# Reading a minibinder interface on a GFA family protein

The target is a GFA family protein from Pseudomonadota, possibly a single domain of it. Its site spans strands, loops and short helical stretches, mixing nonpolar and polar side chains. The binder is a helical miniprotein of 94 residues.

Target sequence: MPYPLLGGCLCGRIRYRVLHAPIDAGYCHCRLCQHSAGAPVQAWATVARGSFEYSQGKPAHFASGAHSRREFCRHCGTQLLFCSEAEPTTLDFTLASLDHPDRIAPAYHIWTGSKIRWLHINDDLPQYAQNQP

Starting binder: GHSGAFRRLVERLRGMSVEEARRRAKQYLKRFGEYFLVLLLFMAGFSEEEILEIFEDNVTPEERREVEAILANFARQYGKLYEEARRERRRARQ

Structure prediction before any mutation:
């Protein structure tokens, strides 16, 4: 059984466990993800909320839209979690904060309409200018 | 989720008969696992009896008890959402 998967922030103050396989994983090129990470893209996986648990530490949060929130380590800044009131039974967590991030691979790119010009996608994954239809 | 994949799957299942979901249950279990499949069916508005029927041919008695425990937990956590999901499914099924 490869689960739980473990992860956390850069400084080690926040740790988490992922108990069940994600339903979905992808690259998001939207401007909110770019600004929140200070990076050209973020890779996320979607899980049931009961599948994700913080095992150590307490995240800070930021309301990044009318009904959405992002959670991060206030000490080191690592982005960890995104959730929305519009989808109250699931959340997304950052793939790069896993201890072993190769365990879950993104399967597509969304919001490539706001992809930063100097970033070049060289994989064969599907690309969607906005969200998946 | 960022992609809306969960919402789209729920919408697809919402219009599906119990019989069709049961025929596809083995495939869905392989793809999503037990926990996520129960959540999808619950949020698509299937009744608890219907969800247990959908799993019937694909679970051991121990796995059936796990499904029942998951359903009880979701009913406690998501009761109002589930009532809405049940209404949405009735509309979709006429």
């Amino acid at each position: 059984m490869p689960y739980p998967l473990l992860g956390g922030c850069l400084c080690g103050r926040i740790r988490y466990r992922v108990l069940h396989a994600p339903i979905d994983a992808g690259y998001c090129h939207c401007r909110l993800c770019q600004h929140s990470a200070g990076a050209p893209v973020q890779a996320w996986a979607t899980v049931a909320r009961g599948s994700f648990e913080y095992s150590q530490g307490k995240p800070a949060h930021f309301a990044s839209g009318a009904h959405s929130r992002r959670e991060f380590c206030r000490h080191c800044g690592t982005q960890l979690l995104f959730c929305s009131e519009a989808e109250p039974t699931t959340l997304d967590f950052t793939l790069a904060s896993l201890d072993h991030p190769d365990r879950i691979a993104p399967a597509y790119h969304i919001w490539t309409g706001s992809k930063i010009r100097w970033l070049h996608i060289n994989d064969d994954l599907p690309q969607y200018a906005q969200n998946q239809p | 989720g960022h992609s809306g994949a969960f919402r789209r799957l729920v919408e697809r299942l919402r219009g599906m008969s119990v019989e069709e979901a049961r025929r596809r249950a083995k495939q869905y279990l392989k793809r999503f696992g037990e926990y996520f499949l129960v959540l999808l069916l619950f949020m698509a508005g299937f009744s608890e009896e219907e969800i247990l029927e959908i799993f019937e041919d694909n679970v051991t008695p121990e796995e059936r008890r796990e499904v029942e425990a998951i359903l009880a937990n979701f009913a406690r956590q998501y009761g109002k959402l589930y009532e809405e999901a049940r209404r949405e499914r009735r509309r979709a099924r006429q």

All structures and binding outcomes here are predictions, with no affinity measurements behind them. Each variant is built on and compared with the incumbent, the best design so far. Mutations are always in the binder.

## 1. L81I

Problem: What does L81I, in helix 5, do to the complex?

Solution: It is predicted to destabilize it. L81 packs against the target's loop residue P88, while the variant has no reliable placement. Isoleucine is equally nonpolar but branches nearer the backbone, so shape may matter here.

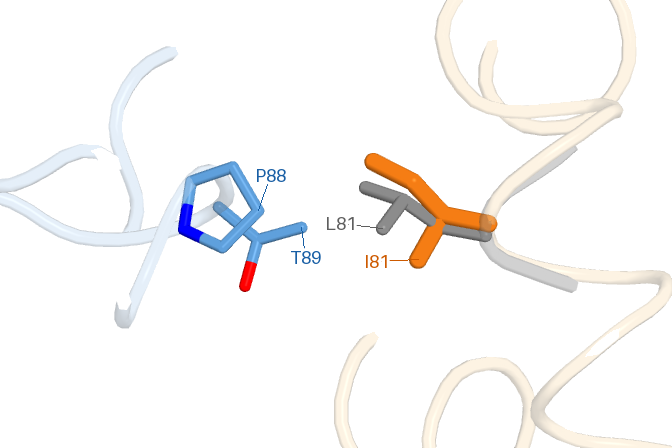
L81I beside target P88 and T89, with the old side chain gray, the new one orange and target residues blue. The close-ups each come from a single predicted structure, whose polar contacts are dashed; only those that persist from model to model count as bonds in the text.

## 2. Y78F

Problem: How does Y78F fare in the same helix?

Solution: Computed binding goes down. Y78 rests on target T89. Phenylalanine keeps the ring and drops the hydroxyl, yet the binding geometry becomes uncertain. That hydroxyl has no modelled hydrogen bond to the target, so the contacts leave the loss unexplained.

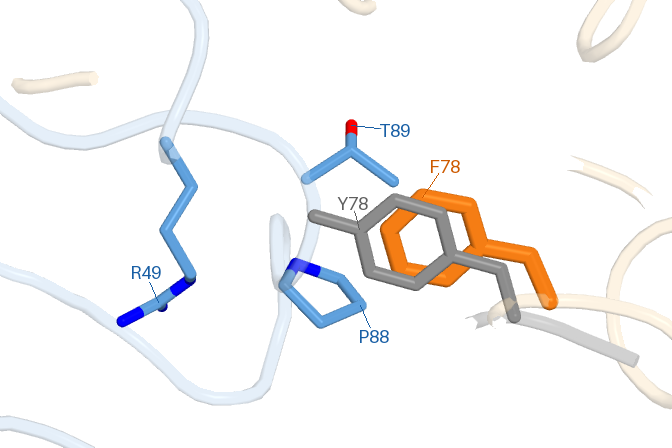
Y78F with target R49, P88 and T89.

## 3. L40Q

Problem: What follows from L40Q in helix 3?

Solution: The modelled interface deteriorates. L40 is part of a nonpolar cluster around target I23. Glutamine's amide would find no hydrogen-bond partner on that side chain, which may be why no convincing complex emerges.

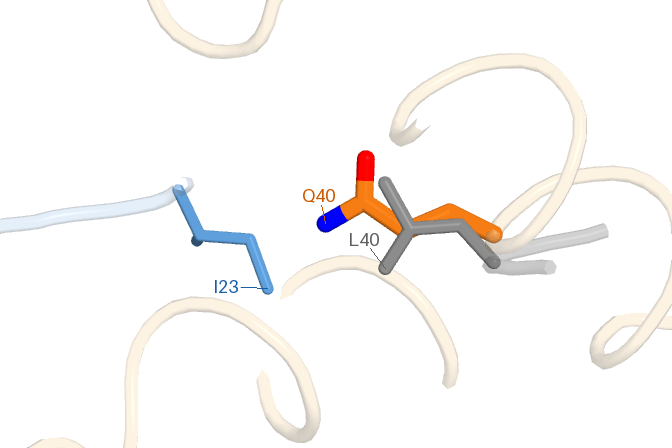
L40Q near target I23.

## 4. G4M

Problem: What is the effect of G4M in the N-terminal loop?

Solution: The predicted effect is negative. G4 only grazes target E87 and N131, and methionine's contacts cannot be assigned with confidence. The loop may need glycine's flexibility or small size.

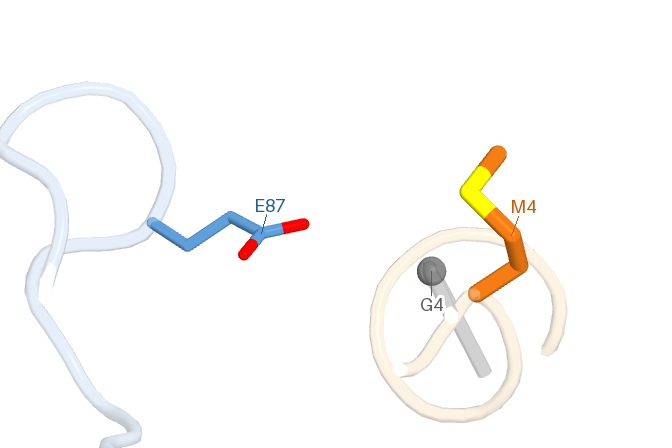
G4M near target E87.

## 5. A5H

Problem: How does A5H, early in helix 1, affect the interface?

Solution: Computed binding falls. A5 sits against target D24. Histidine can in principle pair with aspartate, but the variant settles into no dependable arrangement. A compact residue that favors helix probably suits this spot better.

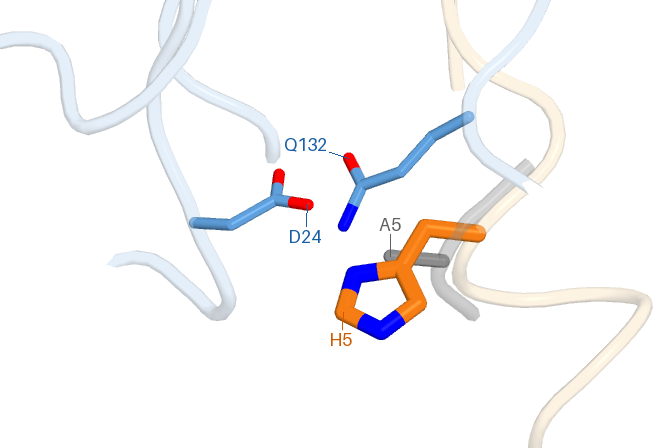
A5H with target D24 and Q132.

## 6. L81A

Problem: What happens with L81A?

Solution: The modelled interface worsens, and the incumbent remains the starting design. The variant's docking is uncertain, but alanine is probably too short to cover target P88 as leucine does.

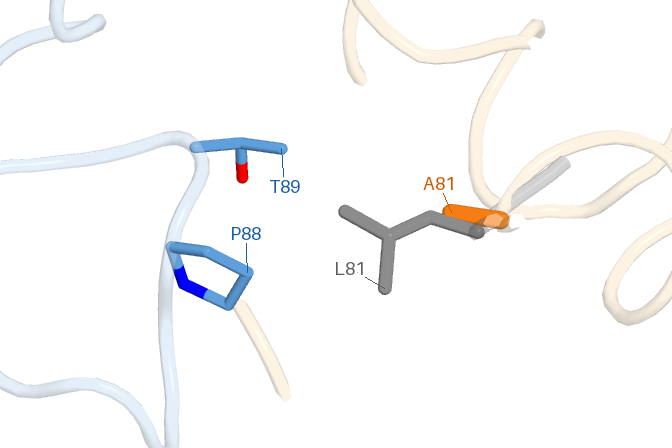
L81A beside target P88 and T89.

## 7. Y78H

Problem: What does Y78H do?

Solution: It is predicted to destabilize the complex. A smaller, polar ring replaces the tyrosine lying on target T89, and no trustworthy pose results. Together with Y78F, this suggests that an aromatic ring alone is insufficient.

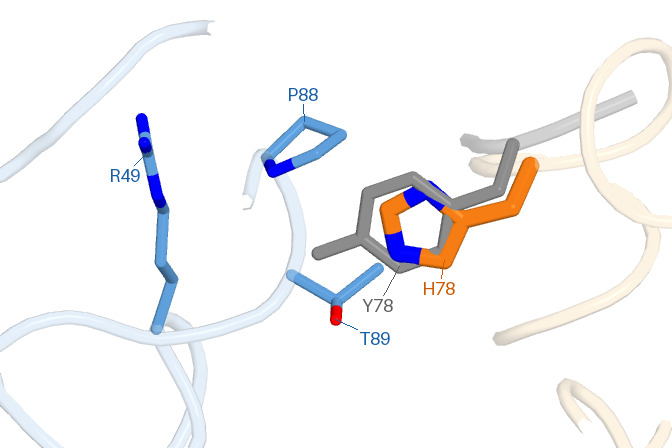
Y78H with target R49, P88 and T89.

## 8. F6H

Problem: How does F6H in helix 1 compare?

Solution: Its predicted effect is negative. F6 packs against T90 on a target strand, whereas histidine's position is unresolved. Its ring offers less nonpolar surface and is costlier to shield from water, a plausible reason for the loss.

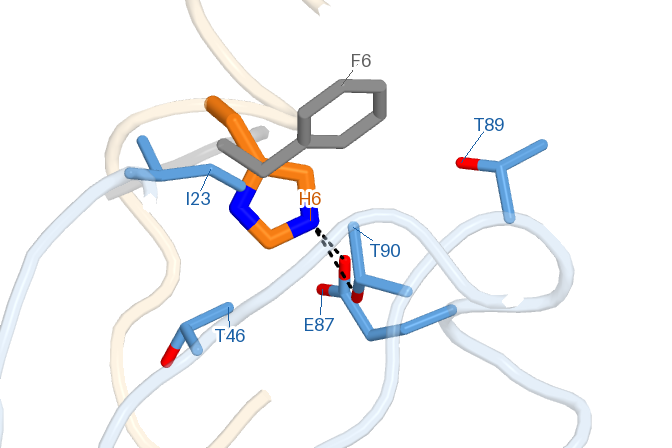
F6H among target I23, T46, E87, T89 and T90.

## 9. R7W

Problem: Where does R7W, also in helix 1, take computed binding?

Solution: It goes down. R7 forms a salt bridge with target E87, which neutral tryptophan cannot reproduce. With the variant's orientation in doubt, either the lost charge or the bulky ring could be responsible.

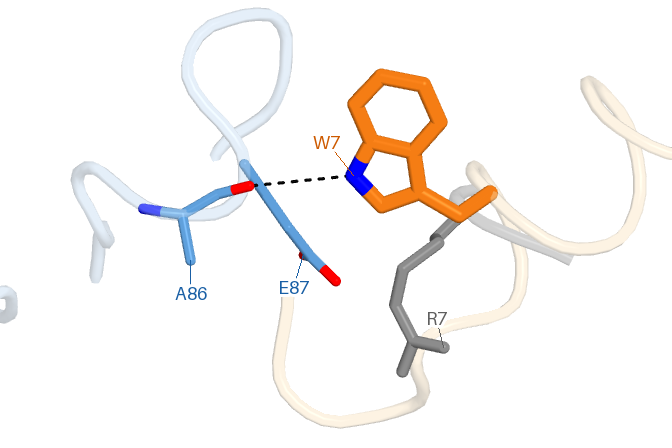
R7W near target A86 and E87.

## 10. F32R

Problem: What comes of F32R in helix 2?

Solution: The modelled interface deteriorates. F32 lays its ring against target I23, and the arginine variant finds no clear fit. A charged group is probably a poor substitute on this hydrophobic patch.

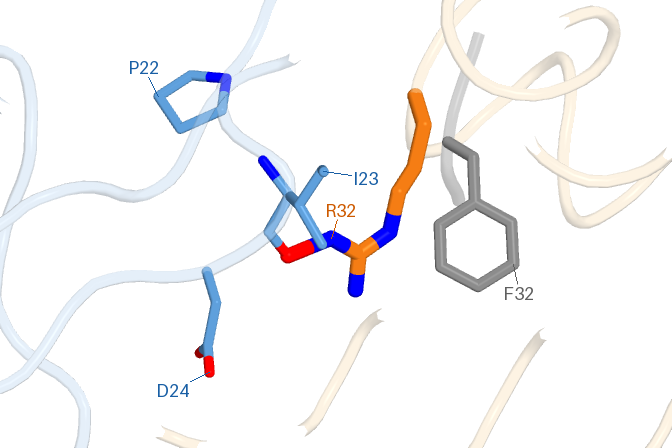
F32R with target P22, I23 and D24.

## 11. L81R

Problem: How does the complex respond to L81R?

Solution: Computed binding drops. A long, charged side chain replaces the leucine on target P88, leaving the pose uncertain. Since isoleucine and alanine also lose, the position seems to favor leucine's particular shape and reach.

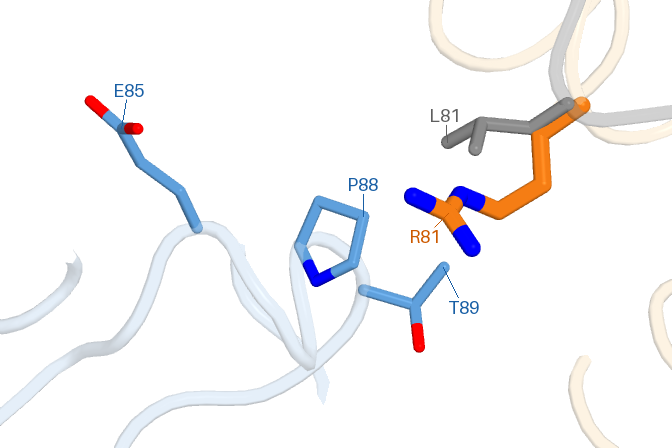
L81R with target E85, P88 and T89.

## 12. L40R

Problem: What is the outcome of L40R?

Solution: It is predicted to destabilize the complex severely, and no credible binding mode appears. L40 packs on target I23, where burying a charge would likely cost more than burying an amide. That fits the smaller loss with L40Q.

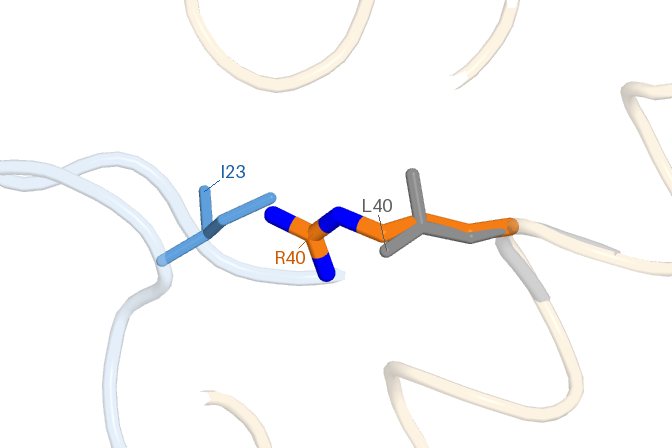
L40R near target I23, with the variant overlaid on the earlier design's pose.

## 13. A5P

Problem: What does A5P do to the interface?

Solution: Computed binding goes down sharply. Alanine's contact with target D24 gives way to an ill-defined complex. Proline restricts the backbone and lacks an amide hydrogen, so it may distort the junction of the loop and helix 1. As with A5H, plain alanine seems the better fit.

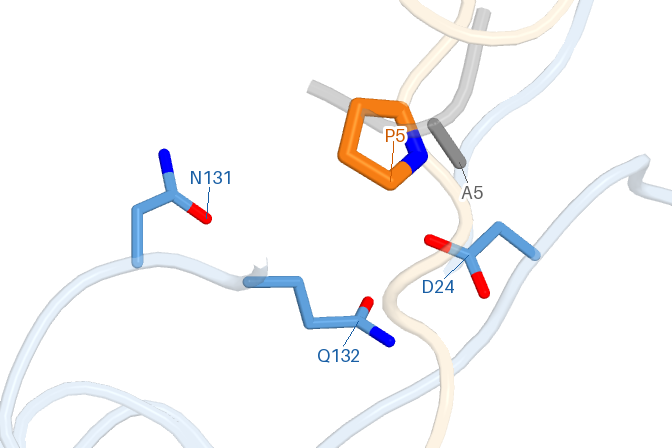
A5P with target D24, N131 and Q132, overlaid on the earlier design's pose.

## 14. Y35F

Problem: How does Y35F fare in helix 3?

Solution: The predicted effect is negative. Y35 packs against target H20 and A48, while the phenylalanine variant cannot be placed reliably. The hydroxyl may suit this partly polar surface, though the contacts do not establish why it matters.

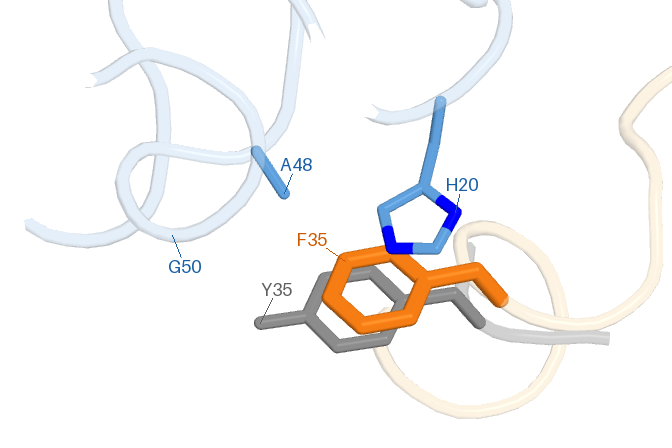
Y35F with target H20, A48 and G50.

## 15. F36M

Problem: What follows from F36M in helix 3?

Solution: The modelled interface improves greatly, and this variant becomes the incumbent. F36 packs on target P22, I23, V47, A48 and T90. M36 keeps I23, V47 and A48 but gives up P22 and T90, while binder F6 gains contact with I23. Methionine is still nonpolar, but slimmer and more flexible, so it may let neighboring side chains settle more comfortably around I23.

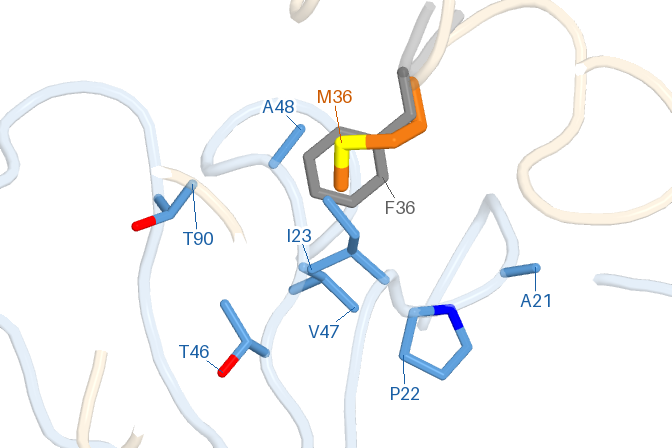
F36M among target P22, I23, V47, A48 and T90.

## 16. L9V

Problem: With F36M in place, what does L9V in helix 1 do?

Solution: It is predicted to stabilize the complex, and it is carried forward. Both leucine and valine pack on target I23, so the contacts alone do not explain the gain. The shorter side chain may ease crowding while keeping the patch nonpolar.

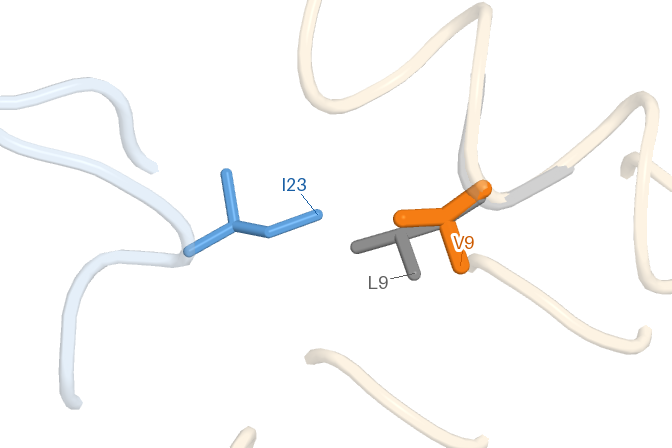
L9V near target I23.

## What the target wants from a binder

The best design is F36M+L9V, with a confidently modelled interface and far better computed binding than the start.

Final binder: GHSGAFRRVVERLRGMSVEEARRRAKQYLKRFGEYMLVLLLFMAGFSEEEILEIFEDNVTPEERREVEAILANFARQYGKLYEEARRERRRARQ

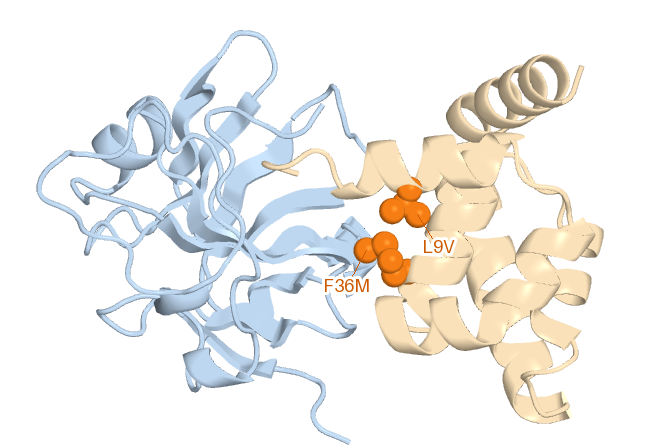
The final complex, with the target pale blue, the binder pale orange and the changed side chains, V9 and M36, as orange spheres.

The predictions favor a nonpolar cluster around target I23, supplied by binder F6, V9, F32, M36 and L40. Slimmer hydrophobic side chains do better at positions 9 and 36, with M36 also reaching target V47 and A48.

The binder's N-terminal region supplies the polar contacts, though G1, H2, S3 and R8 go untested by mutation. H2 packs on target C28, W44, F82 and D92 and hydrogen-bonds to W44, D92 and N131. G1 bonds through the backbone to target E87, S3 to D24 and Y108, and R8 to the backbone of Q132. Small residues are preferred at binder positions 4 and 5. R7 outperforms tryptophan, but its salt bridge to target E87 is absent from the final model, so that pairing may be dispensable.

Elsewhere, the models favor binder Y35 against target H20 and A48, Y78 against T89, and L81 against P88, with L39 and M43 also covering T89. They argue against polar or charged replacements in the I23 cluster, especially arginine at position 40, against proline at position 5, and against trading either Y35 or Y78 for phenylalanine.